Biochemist: A phenylalanine sits exposed on a strand of this ACT domain-containing protein from Desulfurellales. The target sequence is: MKSIKQISVFVENKPGRLLDVIEVLGGSDIDIKAISLADSSDFGIVRLICENPESAYKVINSSGFTASLTEVLAIAISDKPGSLAKVLRVLKESSINIEYMYGFSAKMKDHAVIIMKVSNLEETIKCCISNNVQILSENDIKSVV

The starting minibinder is: MSIAEQQEAVVAAVGEEMMELLLKQGPNFLEYLHERSKSNPELKRAFRKLIRLQFKLKRLQMAGETTLPKKLERKFKKVFREIVKAIKKEEQ

Computed backbone of the complex, before any changes:
Amino acid sequence: MKSIKQISVFVENKPGRLLDVIEVLGGSDIDIKAISLADSSDFGIVRLICENPESAYKVINSSGFTASLTEVLAIAISDKPGSLAKVLRVLKESSINIEYMYGFSAKMKDHAVIIMKVSNLEETIKCCISNNVQILSENDIKSVV
Amino acid sequence: MSIAEQQEAVVAAVGEEMMELLLKQGPNFLEYLHERSKSNPELKRAFRKLIRLQFKLKRLQMAGETTLPKKLERKFKKVFREIVKAIKKEEQ
């Protein structure tokens, strides 16, 4: 399976709501591999990559939060300058729309990891394979410290 | 019957179009609406209402409630109809 699952938690714009989500995950020994806070004037969206996304999704929902589970891609890129731009150019030339992206929180030795939500998952996977752009699986994500 | 199952019945009562959207998107439904709302102000307003209603629903569930109040049910139906309307208008 080439895609991974992201959990999105919709939170009220009130002090401490992000902390509440993080504490729920920590209390359940759920390791966070990537996290992003998306802007909204009326609510926040906490986007998470976790080792066991189905379990994390269930824990978050049962803790009184509103959550979504979404397929995204984890793209490995070289740490060299310009490497992200090369990947983005490949996707642009294939008319792939990127809805959002964010960086992986954990460091890999020789690579950065970009989490990417795209409008057409299957076409993007084919494009990446054809252009030797490495996509990380959920098993690959488990290996990152 | 859980509150989640009662909410699904509300969606079914709104109509086939909302049911089809929920079936297609599954657990991605809220992110899908959020992303689509960026270019659709009518949908954005309806989606904001939906999220506020979801916050209320979650508080009821955490308080141990097993029945979806009629007032909240009517609000969900209204918001789901607004969502369908906003999507149809965009597609024209």

How do they meet?

Structural biologist: That ring is target Phe10, and binder Leu30, Phe47, Ile51 and Phe55 gather around it. All the structures and changes in binding here are computed, not measured. Each design mutates the parent, meaning the best binder so far.

Biochemist: What do Glu31Phe and Glu35Met do?

Structural biologist: They lower predicted affinity. Phe31 lies against target Phe10 and Ile45, but gives up glutamate's hydrogen bond to target Ser8 and salt bridge with Arg47. Met35 only grazes target Glu99. The added packing may not repay the lost polar bonds, though either mutation could be responsible.

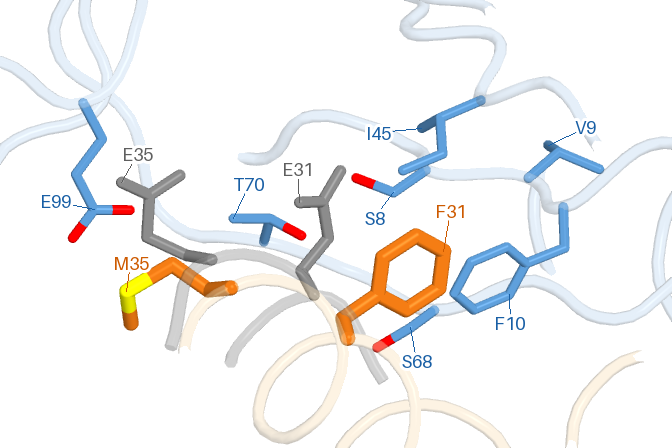
Glu31Phe and Glu35Met near target Ser8, Phe10 and Glu99, with old side chains gray, new ones orange and target residues blue. Here and below, any dashes link polar atoms that lie close in one sampled model; the text follows the consensus of the predictions, so the two can differ.

Biochemist: And Glu35Asp with Gln54Ala?

Structural biologist: Predicted affinity is lower. Asp35 gains a salt bridge with target Lys117 but stays near the like charge of target Glu99. Ala54 still touches target Thr66, while binder Asn28 loses its bonds to target Leu69 and Thr70.

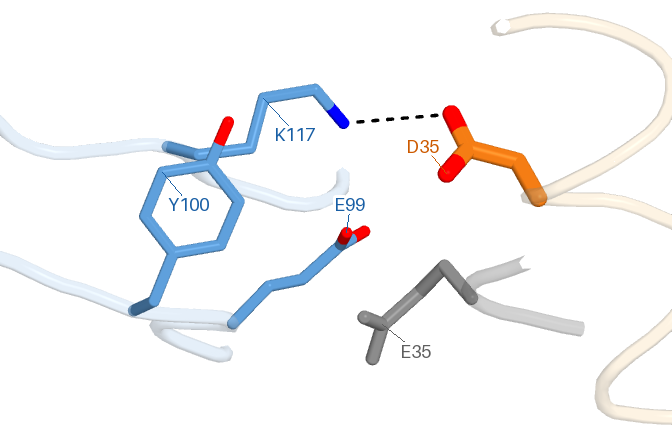
Glu35Asp beside target Glu99, Tyr100 and Lys117.

Biochemist: What about Asn28Arg, Gln54Thr and Phe55Arg?

Structural biologist: That design has far lower predicted affinity, and no reliable bound arrangement emerges. In the parent, Phe55 covers target Phe10 and Phe43. A charge probably suits that aromatic patch poorly, but the three effects cannot be separated.

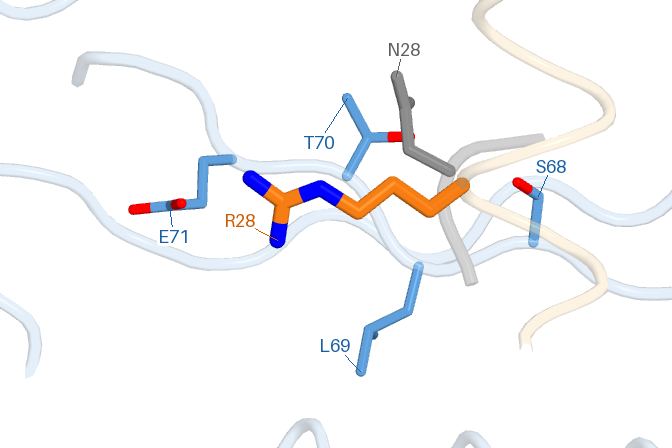
Asn28Arg, laid onto the parent's pose, near target Ser68, Leu69 and Thr70.

Biochemist: How do Gln7Tyr and Gln54Arg fare?

Structural biologist: Predicted affinity is essentially unchanged, so the parent stays. Neither residue at binder position 7 makes steady contact, and Arg54 rests on target Thr66 as glutamine does. Binder Lys58 loses its bonds to the target backbone without an evident net cost.

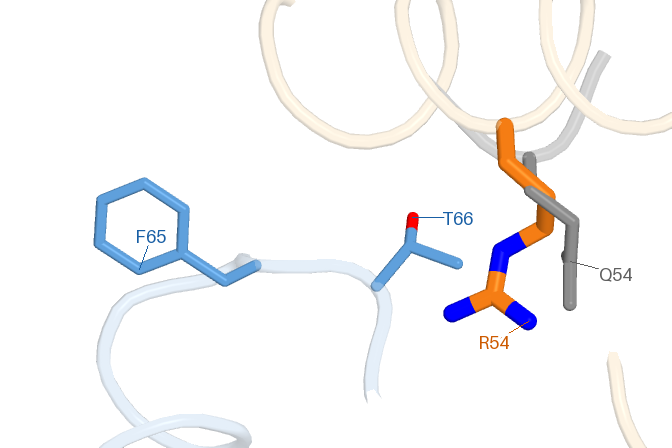
Gln54Arg beside target Phe65 and Thr66.

Biochemist: What happens with Lys58Ile and Arg59Lys?

Structural biologist: Predicted affinity falls far lower, and the binder cannot be placed with confidence. The parent's Lys58 hydrogen-bonds to target Asn61 and the Phe65 backbone, while its Arg59 pairs with target Glu12. Lysine keeps the charge at 59, but isoleucine's side chain cannot donate hydrogen bonds, making it the likelier culprit.

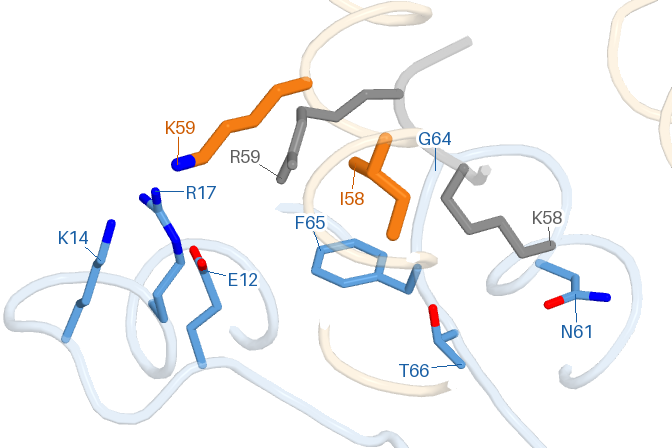
Lys58Ile and Arg59Lys near target Glu12, Asn61 and Phe65.

Biochemist: And Asn28Ser with Phe29Ser?

Structural biologist: The pair gives lower predicted affinity. Ser28 hydrogen-bonds to target Ser68, Leu69 and Thr70, and the replaced Phe29 only brushes the target. Binder Pro27 loses a backbone bond to target Ser68, but otherwise the contacts explain little.

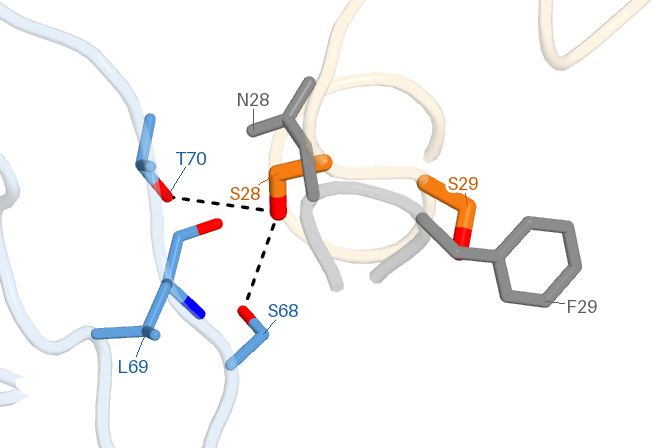
Asn28Ser and Phe29Ser beside target Ser68, Leu69 and Thr70.

Biochemist: What comes of Glu35Gln with Lys58His?

Structural biologist: Again, predicted affinity is lower. Gln35 settles against target Tyr100. His58 bonds to the backbone of target Gly64, in place of lysine's bonds to Asn61 and Phe65. This design alone cannot say which change hurts.

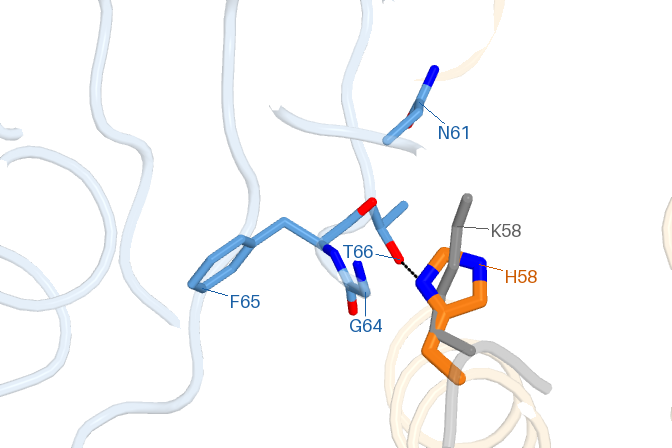
Lys58His near target Asn61, Gly64 and Phe65.

Biochemist: And Glu35Gln alone?

Structural biologist: Predicted affinity is higher, and this becomes the parent. Glutamine touches target Glu99 and Tyr100 with glutamate's shape but no charge, which probably relieves repulsion from Glu99. That points to His58 as the liability in the previous pair. Met35 is also neutral, but Glu31Phe could mask any benefit there.

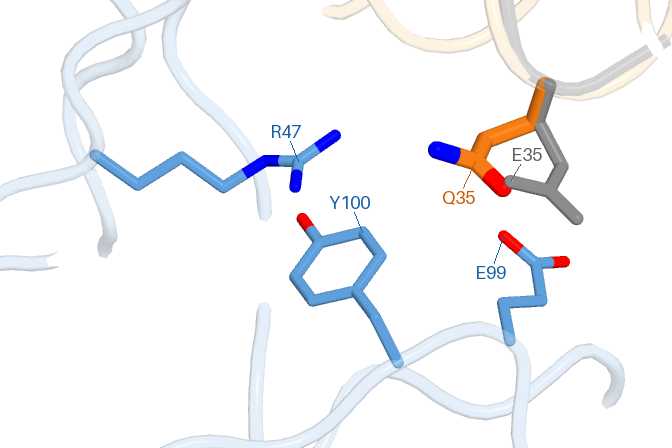
Glu35Gln near target Arg47, Glu99 and Tyr100.

Biochemist: What does Lys58Thr do to this parent?

Structural biologist: It lowers predicted affinity. Threonine bonds to the backbone of target Gly64 but misses Asn61 and Phe65, and binder Met62 comes away from target Ser63 and Gly64. It may be too short to span this loop.

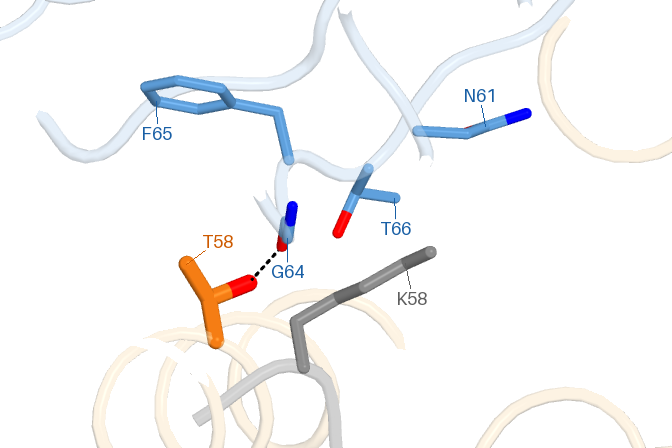
Lys58Thr near target Asn61, Gly64 and Phe65.

Biochemist: How about Asn28Gly with Phe55Asp?

Structural biologist: Far lower predicted affinity results, with no dependable pose. Glycine removes the side chain that meets target Thr70. Aspartate would replace a ring with a negative charge beside target Phe10, Phe43 and the acidic Glu12. Both designs that replace Phe55 also replace Asn28, so the blame stays unresolved.

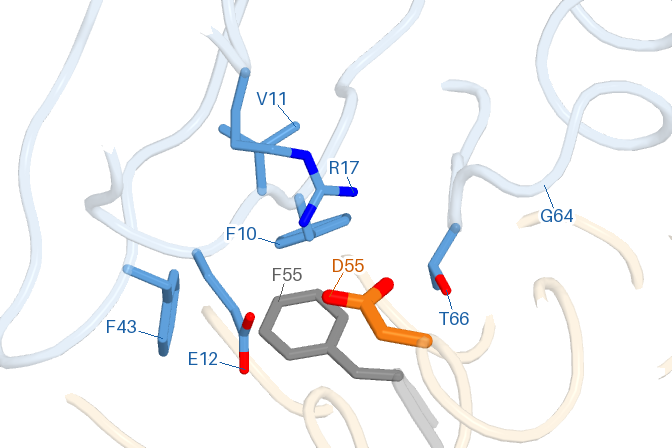
Phe55Asp near target Phe10, Glu12 and Phe43.

Biochemist: And Lys58Arg?

Structural biologist: Predicted affinity is far lower, despite the conserved charge. Arginine lies against target Gly64 and Phe65 without lysine's bonds to Asn61, and binder Asn28 loses its hold on target Leu69 and Thr70. In this parent, the larger group apparently finds no polar partner and disturbs the fit elsewhere.

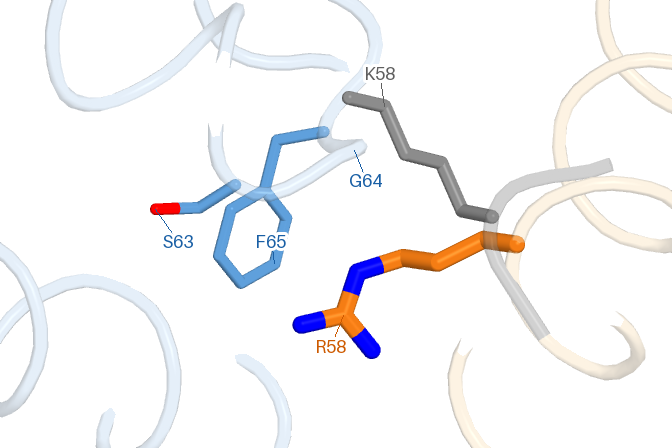
Lys58Arg near target Ser63, Gly64 and Phe65, with the parent laid onto the new pose.

Biochemist: What do Pro27Met and Gln54Ser give?

Structural biologist: A much lower predicted affinity, which the contacts don't explain. Met27 keeps the backbone bonds to target Ser68 and Leu69 and also touches Tyr57, while Ser54 still meets target Thr66. Proline's rigidity might help shape the binder loop, but that is conjecture.

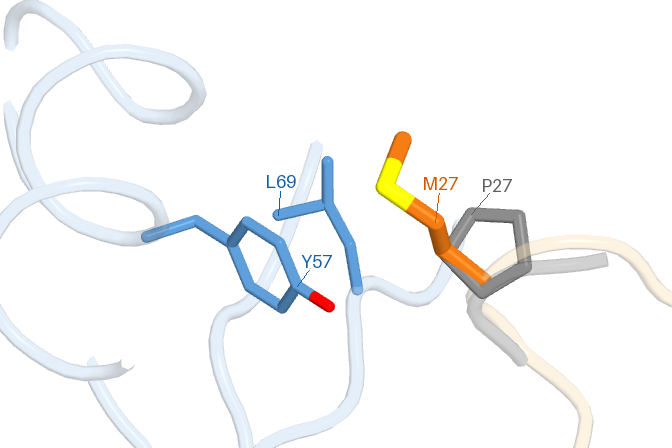
Pro27Met beside target Tyr57 and Leu69.

Biochemist: What about Phe47Leu?

Structural biologist: With leucine, predicted affinity is lower. Phe47 contacts both target Phe10 and Phe43, whereas Leu47 scarcely reaches Phe43. Binder Asn28 also loses its backbone bond to target Leu69. The broad ring seems to fill space that leucine cannot.

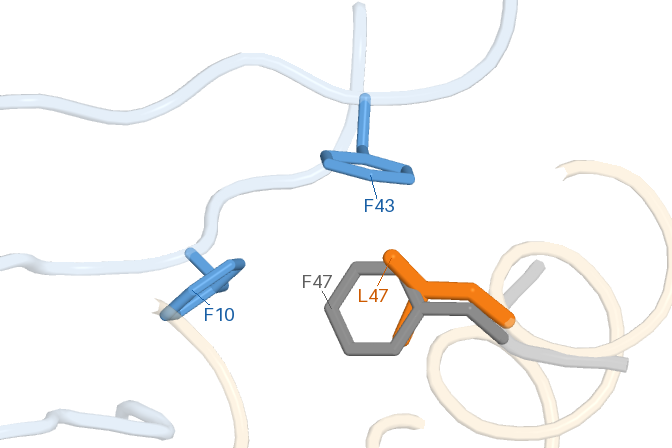
Phe47Leu beside target Phe10 and Phe43.

Biochemist: And Ala4Val, Leu30Tyr and Lys58Arg together?

Structural biologist: Predicted affinity comes out higher, and all three carry forward. Val4 reaches target Ser62. Tyr30 keeps the contact with target Phe10, adds Thr66, and bonds through its backbone to Ser68. The binder shifts, and Arg58 now forms a salt bridge with target Asp20 and a hydrogen bond to the Ser63 backbone. Since Lys58Arg alone is so costly, its companions probably allow a pose that suits arginine, though neither is isolated.

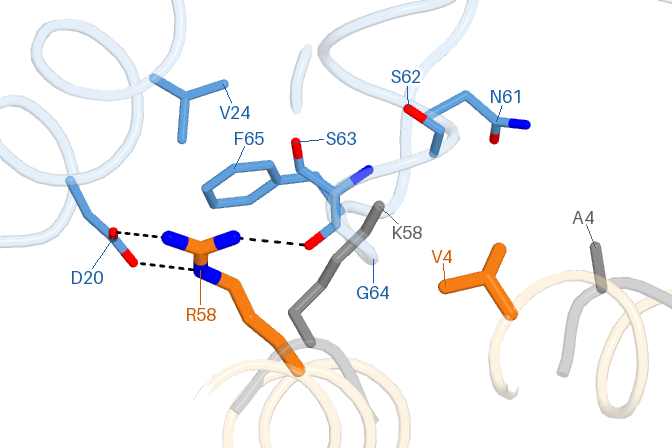
Lys58Arg and Ala4Val near target Asp20, Ser62 and Ser63, with the parent laid onto the new pose.

Biochemist: How do Gln35Tyr and Ile51Val fare?

Structural biologist: They leave predicted affinity lower. Tyr35 hydrogen-bonds to target Asn97 and leans on Glu99. Ile51 spans target Phe10, Val11, Glu12 and Phe43, but valine retains only Phe43, so thinner packing may outweigh the new bond.

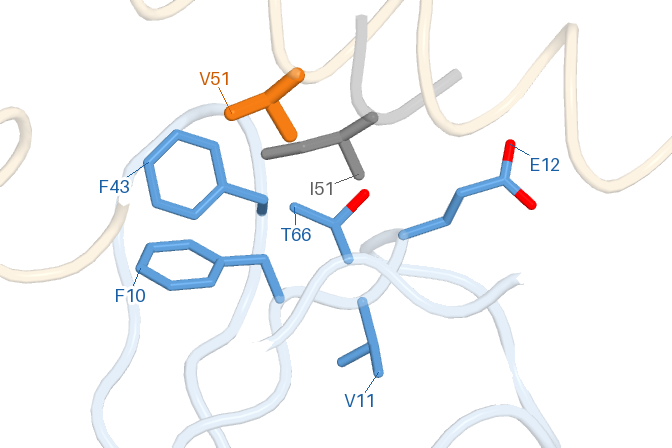
Ile51Val near target Phe10, Val11, Glu12 and Phe43.

Biochemist: And Ile51Leu with Gln54Arg?

Structural biologist: Predicted affinity is higher, and both are kept. Leu51 touches target Phe10 and Phe43. Arg54 trades glutamine's bond to the backbone of target Gly64 for bonds to Thr66 and the Phe65 backbone, and binder Glu31 regains its salt bridge with target Arg47. Gln54Arg makes little difference in its earlier pairing on another parent, so neither mutation earns sole credit.

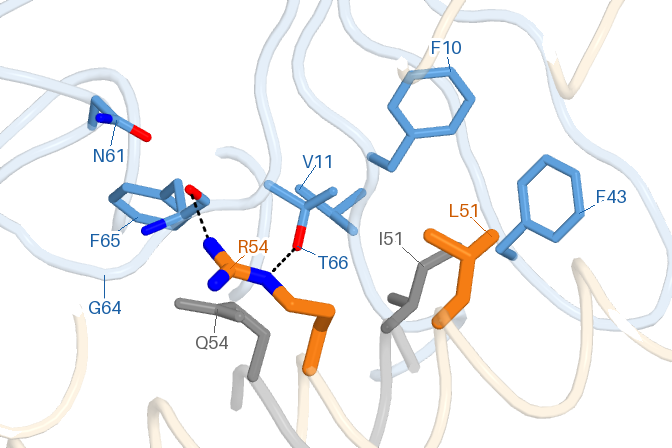
Ile51Leu and Gln54Arg near target Phe10, Phe43, Phe65 and Thr66.

Biochemist: Which design is best overall?

Structural biologist: That one, with far higher predicted affinity than the start and a confidently modelled interface. It carries Ala4Val, Leu30Tyr, Glu35Gln, Ile51Leu, Gln54Arg and Lys58Arg, and reads: MSIVEQQEAVVAAVGEEMMELLLKQGPNFYEYLHQRSKSNPELKRAFRKLLRLRFKLRRLQMAGETTLPKKLERKFKKVFREIVKAIKKEEQ

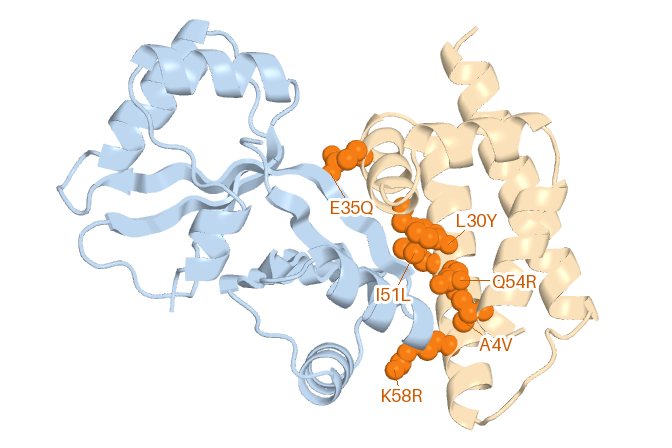
The whole final complex, with the target pale blue, the binder pale orange and side chains that differ from the start as orange spheres.

Biochemist: So what does this target want from a binder?

Structural biologist: The predictions favor bulky cover over target Phe10 and Phe43, supplied by binder Tyr30, His34, Phe47, Leu51 and Phe55. Around it they favor polar partners: binder Glu31 for target Ser8 and Arg47, binder Arg48 and Arg59 for target Asp42 and Glu12, and a neutral glutamine at 35 beside target Glu99. At one edge, binder Pro27 and Asn28 hydrogen-bond along the target strand from Ser68 to Thr70. At the other, long hydrogen-bond donors at 54 and 58 suit the target backbone around Gly64, with arginine at 58 favored only alongside Val4 and Tyr30.

They argue against an acid at 35 and smaller side chains at 47 or 58. Less certainly, because these come in combinations, they also disfavor valine at 51, a charge at 55, and replacing Pro27, Asn28 or Glu31.